# Editing a nanobody against SdhE

## The starting interface

The starting design is a nanobody (VHH) modelled against a largely helical face of SdhE, an FAD assembly factor from Gammaproteobacteria. All structures here are computed, and every statement about binding is a prediction drawn from a modelled interface, not a measurement.

Target sequence: MSQDKYDLRKIKWRSRRGMRELDQLCDNYLENYFEKAPDEEKDLYLSLLDMQDPELYALLMHKAPYPNEAIKALVLKMNPHLLED

Starting nanobody: QVQLQESGGGLVQAGGSLRLSCKASGIILRFLLTTWYRQAPGKERELVALIARGGRISTVDSVKGRFTISRDNVQNTVYLEMNNLKPEDTAVYYCNAFSSMTLEAYWGQGTQVTVSS

Computed backbone of the complex, before any changes:
């Protein structure tokens, strides 16, 4: 098992979007969930970081349908306010 | 028109092997996040494995070492190689493809895997 599979410095850099709402959600996930998450969840998060900001915003604010159950679970961890509705 | 079609399921004895295929038309899987899910009777659908658009793969702990996901970009097909199958692997297996560019997602109709003891 490679201990270099997840470069936290690079991931933190990619997580800085320059948009307040996205930065807050990414920071929350990185501080509270990322390091203890299973590899498949980490890989889903990295796939979300590949998105452009408008599409990522739409997904994380539930302006678009969830594509599958695993992404839904990740979105709810990143943005727990969605549970308060 | 976009279609995902799973194939390769069937009845197999415990310890056996199967290879599932998810063949796409109307979309190019190389650019998408592709995931395999399974749903056993009476259970919620659960993630099994994924392959990201960049080729990074993951499998869940319950199948790690037994299942392998891969993509053939020429055939536009994602595979799930399943070895050392166990009765608890019995489920309908589905593939899902997600475009991070369009926010569109697609599901196949599923293929049944039955592992007898």
């Amino acid at each position: 098992m490679s201990q270099d599979k997840y470069d936290l410095r690079k991931i933190k850099w990619r997580s800085r979007r320059g948009m307040r709402e996205l930065d807050q959600l990414c920071d929350n996930y990185l501080e509270n969930y990322f390091e203890k998450a299973p590899d498949e969840e980490k890989d889903l998060y990295l796939s979300l970081l590949d998105m452009q900001d408008p599409e990522l915003y739409a997904l994380l604010m539930h302006k678009a349908p969830y594509p599958n159950e695993a992404i839904k679970a990740l979105v709810l961890k990143m943005n727990p306010h969605l549970l308060e509705d | 028109q976009v279609q995902l079609q799973e194939s390769g399921g069937g009845l197999v004895q415990a310890g056996g092997s199967l290879r599932l295929s998810c063949k796409a038309s109307g979309i190019i899987l190389r650019f998408l996040l592709t995931t395999w899910y399974r749903q056993a009777p009476g259970k919620e659908r659960e993630l099994v494995a994924l392959i990201a658009r960049g080729g990074r793969i993951s499998t869940v702990d319950s199948v790690k070492g037994r299942f392998t996901i891969s993509r053939d970009n020429v055939q536009n097909t994602v595979y799930l190689e399943m070895n050392n199958l166990k009765p608890e692997d019995t489920a309908v297996y589905y593939c899902n493809a997600f475009s991070s560019m369009t926010l569109e997602a697609y599901w196949g109709q599923g293929t049944q895997v039955t592992v007898s003891s």

Residues are numbered sequentially along each chain, not by an antibody scheme.

The binder's CDR2 and nearby framework lie against target E40, D43 and L44. Its CDR3 reaches across target M51, E55, P67 and I71. Binder Y37, N96 and W107 gather around target N68, while binder R45 forms a salt bridge with target E69.

Each candidate is made from the baseline, meaning the best design so far, and is compared with it. All edits are in the binder.

## The CDRs against the helical face

Q: Binder T35 in CDR1 only grazes target N68, and binder L50 in CDR2 rests against target E40 and L44. What do T35A and L50I do together?

A: The candidate comes out far behind in the prediction, and the starting design remains the baseline. No reliable placement on the target emerges. Alanine removes a hydroxyl and some bulk, while isoleucine branches closer to the backbone than leucine. Either could disturb the fit, but their effects cannot be separated.

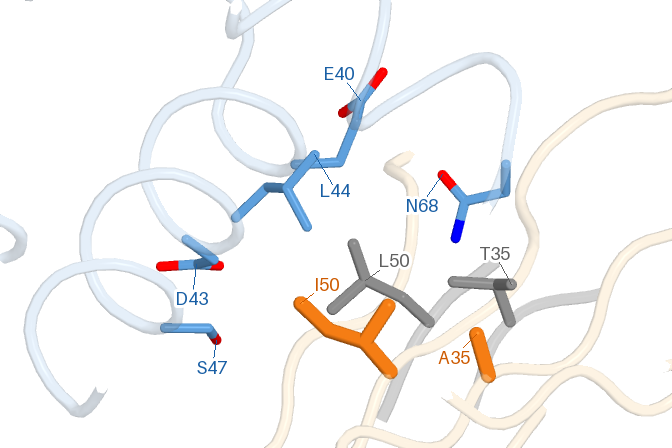
L50I and T35A near target E40, D43, L44 and N68, with old side chains in gray, new ones in orange and target residues in blue. Only one of the repeated predictions is pictured each time, with dashes for its possible hydrogen bonds; some don't hold up in repeat predictions, and the text doesn't count them.

Q: Binder I57 in CDR2 brushes target K5 and D43, and binder F98 in CDR3 lies against target P67 and I71. How does a candidate with I57T and F98W fare?

A: Predicted affinity is higher, and both edits enter the baseline. W98 keeps the old contacts and adds target L48, M51 and L59, while T57 stays peripheral. Elsewhere, binder L33 now meets target L44, and binder R56 comes near the similarly charged target K5. The larger indole ring probably covers the hydrophobic patch more fully, although I57T may also contribute.

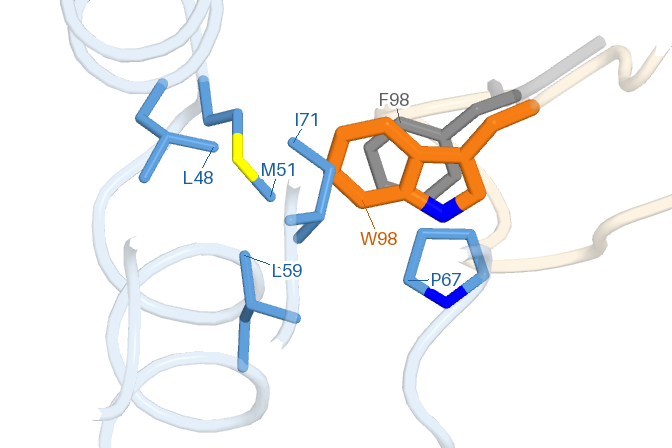
F98W among target L48, M51, L59, P67 and I71.

## Polar contacts at target D43 and N68

Q: Binder S58 in CDR2 touches target E40 and hydrogen-bonds to D43. Binder N96 in CDR3 sits against target N68, hydrogen-bonding to it and to the backbone of P67. What follows from S58Y and N96F?

A: The modelled interaction gets much weaker, so neither edit is kept. The complex has no dependable arrangement. Two small hydrogen-bonding residues become bulky aromatics, which could both break bonds and crowd the interface.

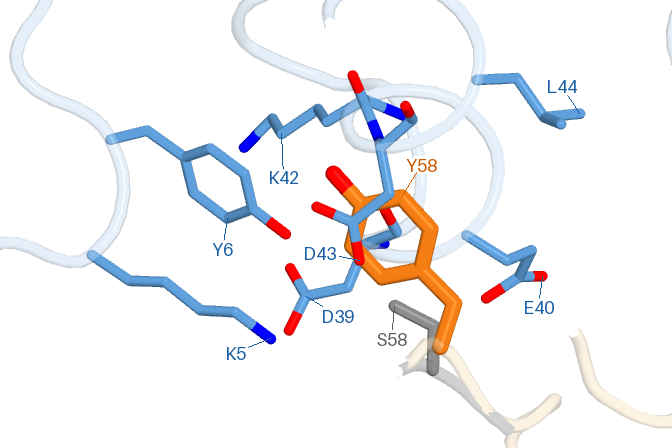
S58Y overlaid on the earlier design's pose, near target D39, E40 and D43.

Q: Binder R56 in CDR2 forms a salt bridge with target D43, touches L46 and lies near K5. What if R56N is paired with N96Y, which replaces the asparagine bonded to target P67 and N68?

A: This pair falls far behind in the prediction and is dropped. Its position on the target is uncertain. Neutral asparagine cannot form the salt bridge, and tyrosine is probably too long to reproduce the bonds of binder N96. Either loss might account for the result.

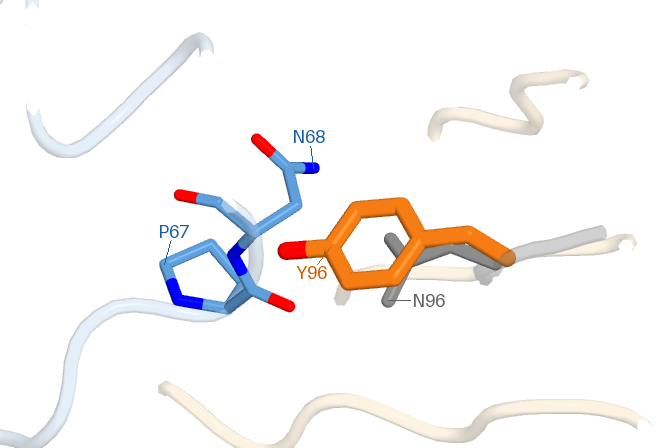
N96Y superimposed on the earlier design's pose, beside target P67 and N68.

## The hydrophobic patch and its neighbouring loop

Q: Binder L33 in CDR1 touches target L44, and binder S100 in CDR3 touches target M51. What is the effect of L33M with S100M?

A: Predicted affinity is lower, and the baseline stands. M33 still meets target L44, and M100 reaches target S47 as well as M51. Binder S58 gains packing against target D43, binder L50 loses it against target E40, and binder R56 is no longer close to target K5. These mixed shifts give no clear explanation, though holding two flexible methionines in place may carry a cost.

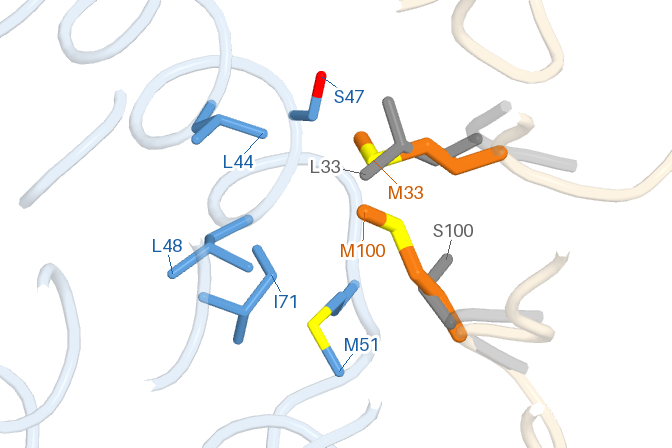
S100M and L33M with target L44, S47 and M51.

Q: Binder W98 covers target L48, M51, L59, P67 and I71, whereas binder M101, also in CDR3, only skims target E55. How do W98E and M101R compare with the baseline?

A: They make the modelled interaction far weaker and are discarded. No convincing complex forms in the model. Placing a carboxylate on a hydrophobic patch is the likelier problem, though the arginine's part is unknown.

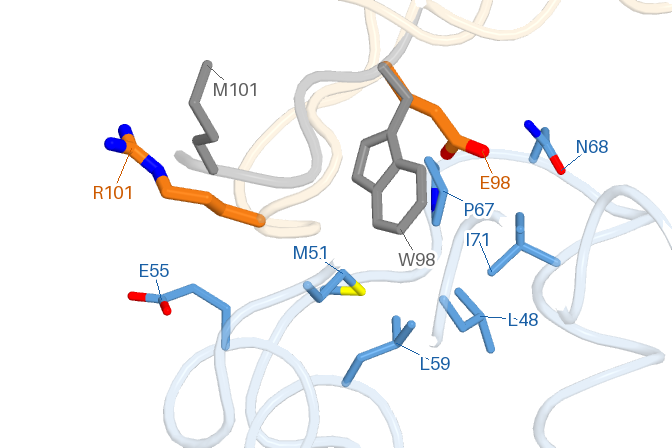
W98E and M101R laid onto the earlier design's pose, near target L48, M51, E55 and I71.

Q: What happens with N96V alone, which puts a nonpolar side chain of similar size where the binder hydrogen-bonds to target P67 and N68?

A: Predicted affinity is much lower, so N96 stays. The nanobody adopts a different pose, in which V96 makes no lasting contact with the target. This single edit shows that the position matters in its own right. Valine's side chain cannot hydrogen-bond, which suggests that the asparagine's bonds help set the orientation of the whole binder.

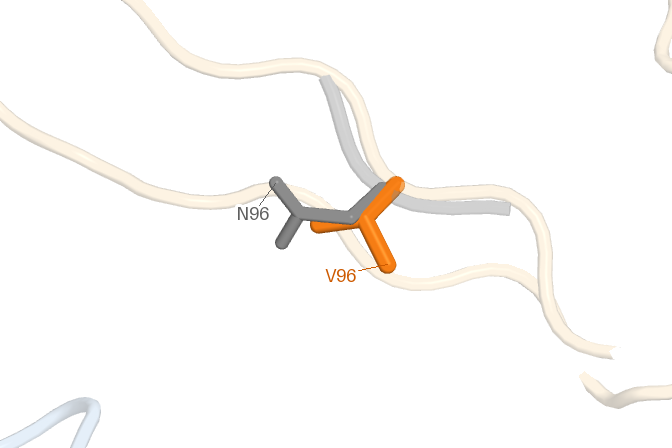
N96V with the old binder laid onto the new pose, and no target residue near enough to draw.

Q: Binder L33 leans on target L44, and binder W98 spans the patch around target L48, M51 and I71. Where do L33E and W98V leave the design?

A: They leave it far behind in the prediction, and the baseline is unchanged. The model cannot place this candidate with confidence. Valine probably leaves much of the patch uncovered, while glutamate brings a charge next to a leucine on an already acidic helix.

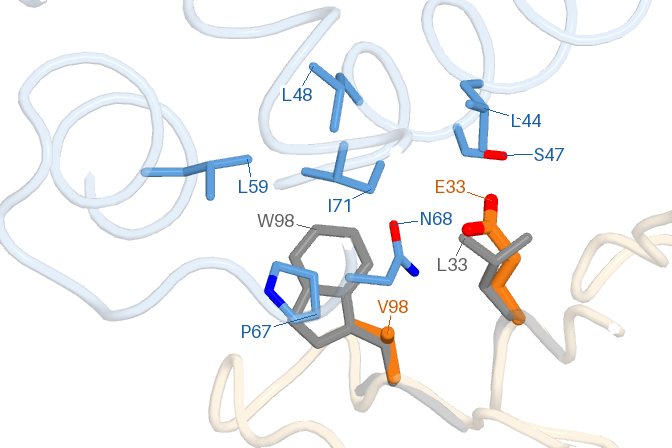
W98V and L33E overlaid on the earlier design's pose, with target L44, L48, L59 and I71.

## The acidic helix

Q: Binder R56 pairs with target D43, and binder S100 sits against target M51. What comes of R56Y and S100D?

A: The modelled interaction weakens sharply, and neither edit carries forward. There is no trustworthy pose to inspect. Losing the salt bridge is one plausible cause, and adding a negative charge near target D50 is another.

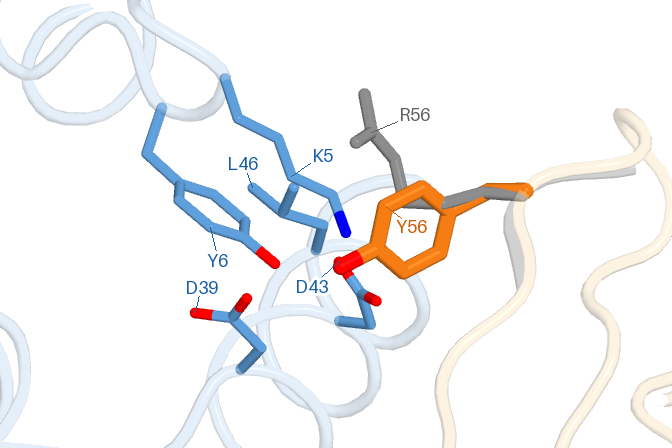
R56Y on the earlier design's pose, near target K5, D43 and L46.

Q: In the baseline, binder L50 contacts target E40, D43 and L44, while binder N96 bonds to target P67 and N68. How does L50K with N96Q fare?

A: Predicted affinity is far lower, so the baseline holds. No well-defined pose is found. Lysine might seem suited to the nearby acids, but it may sacrifice leucine's nonpolar fit. Glutamine keeps the amide, yet its extra carbon could put that group out of register.

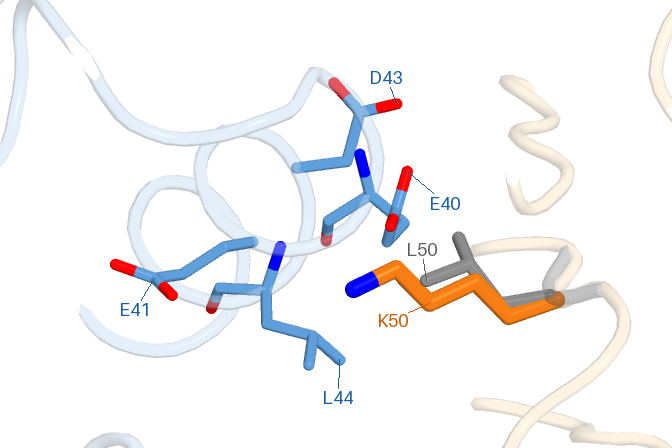
L50K superimposed on the earlier design's pose, beside target E40, D43 and L44.

## Along CDR3 and CDR1

Q: Binder W98 touches target L48, M51, L59, P67 and I71, while binder E104 in CDR3 has no persistent partner. What do W98F and E104A do?

A: The candidate comes out behind in the prediction and is set aside. F98 retains only target P67 and I71, and A104 stays out of contact. Binder L33 loses target L44, and binder R56 no longer sits near target K5. This undoes the contact changes seen with F98W even though T57 remains. It supports tryptophan as the source of the earlier gain, although an effect of E104A cannot be excluded.

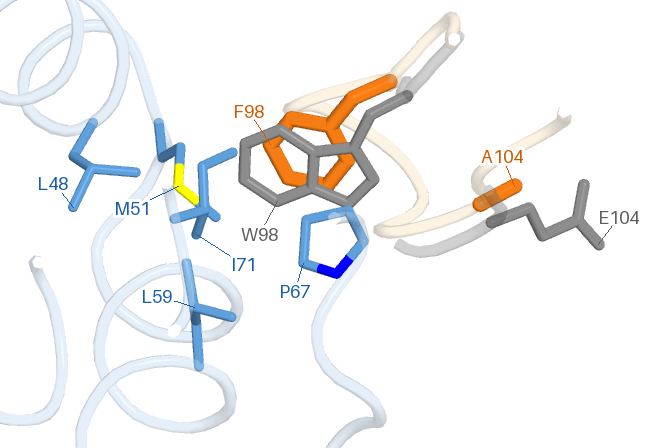
W98F and E104A with target L48, M51, L59, P67 and I71.

Q: Binder S100 contacts only target M51. What does S100I do by itself?

A: The modelled interaction gets stronger, and I100 joins the baseline. It keeps target M51 and adds D50. The gain belongs to this edit, probably because a compact, branched side chain adds nonpolar surface at the edge of the patch. Methionine showed no such benefit here, but it is more flexible and came with L33M.

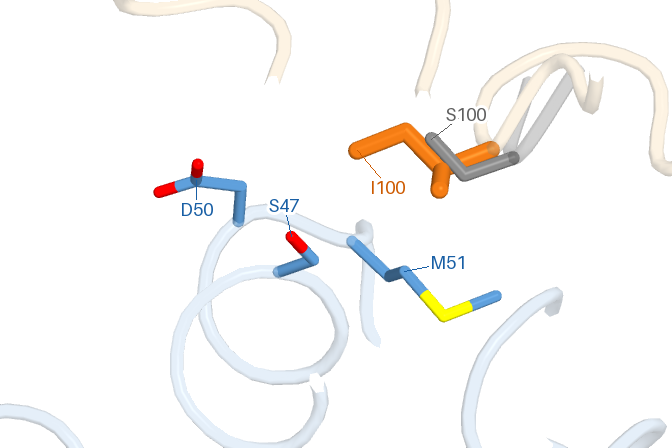
S100I beside target S47, D50 and M51.

Q: Binder T35 lightly touches target N68, and binder L103 in CDR3 rests on target E55. What results from T35N with L103A?

A: The prediction puts this candidate far behind, so both edits are dropped. Its placement is unresolved. Alanine may give up useful packing, or position 35 may be sensitive to shape despite its slight contact, since the candidate carrying T35A also fared poorly.

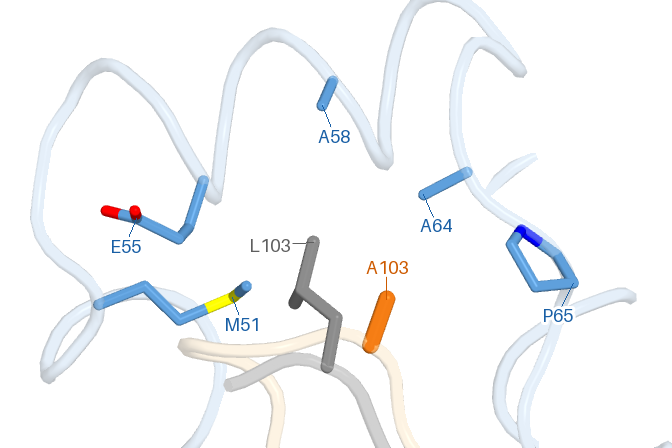
L103A laid onto the earlier design's pose, near target E55, A58 and A64.

Q: Neither binder I28 in CDR1 nor binder S99 in CDR3 makes sustained contact with the target. What is the effect of I28P and S99D?

A: Predicted affinity is higher, and this candidate becomes the baseline. Neither new residue engages the target consistently, so contacts do not explain the gain. Proline might stiffen CDR1, or aspartate might influence the shape of CDR3, but both ideas are conjecture.

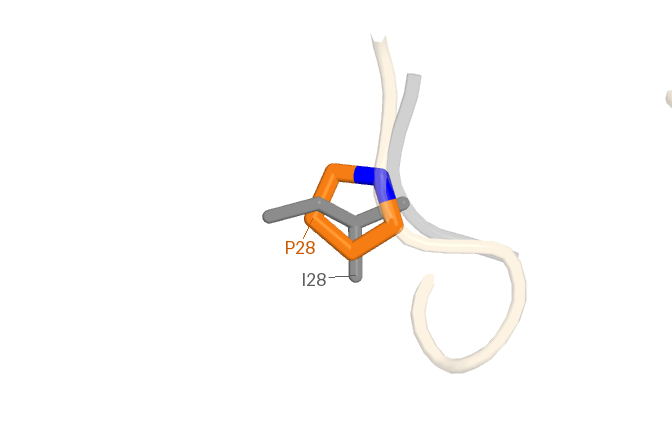
I28P, with no target residue close enough to be drawn.

Q: Binder N96 hydrogen-bonds to target P67 and N68, and binder I100 lies against target D50 and M51. How do N96K and I100Y fare?

A: The modelled interaction becomes much weaker, and the baseline is retained. No reliable pose emerges. Lysine probably cannot mimic the short amide's bonding pattern, and tyrosine may be too bulky for its site, though it is not tested alone.

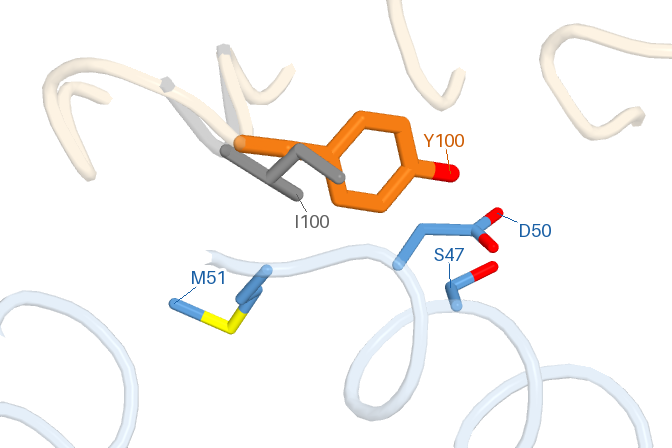
I100Y overlaid on the earlier design's pose, with target S47, D50 and M51.

Q: With binder N96 bonded to target P67 and N68, and binder W98 spread over the adjacent hydrophobic patch, what do N96T and W98M bring?

A: They bring far lower predicted affinity, and neither is adopted. The model offers no secure placement. Threonine is still polar and methionine still hydrophobic, so the result suggests that reach and shape matter as well as chemical class, at one or both positions.

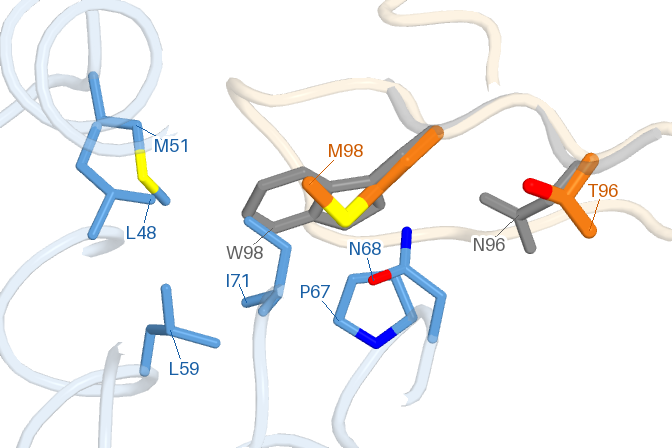
W98M and N96T on the earlier design's pose, among target L48, M51, P67, N68 and I71.

## The whole interface

The best design carries I28P, I57T, F98W, S99D and S100I. It comes out far ahead of the starting design in the prediction, and its interface is modelled with confidence.

Final nanobody: QVQLQESGGGLVQAGGSLRLSCKASGIPLRFLLTTWYRQAPGKERELVALIARGGRTSTVDSVKGRFTISRDNVQNTVYLEMNNLKPEDTAVYYCNAWDIMTLEAYWGQGTQVTVSS

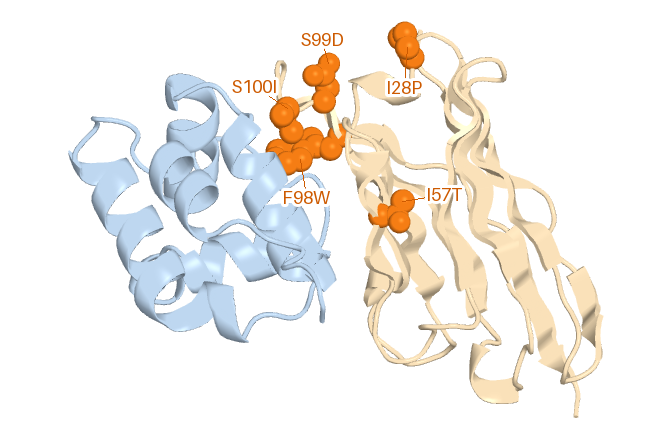
The whole final complex, with the target in pale blue, the binder in pale orange and side chains that differ from the start as orange spheres.

The predictions favor a binder that joins precise hydrogen bonding to broad hydrophobic cover. At binder position 96 they favor asparagine, bonded to target N68 and the backbone of P67. Every candidate replacing it falls far behind, although only valine is tested alone. At position 98 they favor tryptophan, spanning target L48, M51, L59, P67 and I71. At position 100 they prefer isoleucine to serine against target D50 and M51.

Around this centre, the favored designs keep binder R56 and S58 as polar partners of target D43, binder L50 against target L44, and binder L103 against target E55. Evidence for these positions, and for binder T35, comes only from paired edits. Binder framework residues Y37, R45, L47, V60 and W107 also contact the target but are never varied.

The predictions argue against putting charged or smaller side chains on the hydrophobic patch, replacing short hydrogen-bonding residues with aromatics, and giving up the positive charge that faces target D43.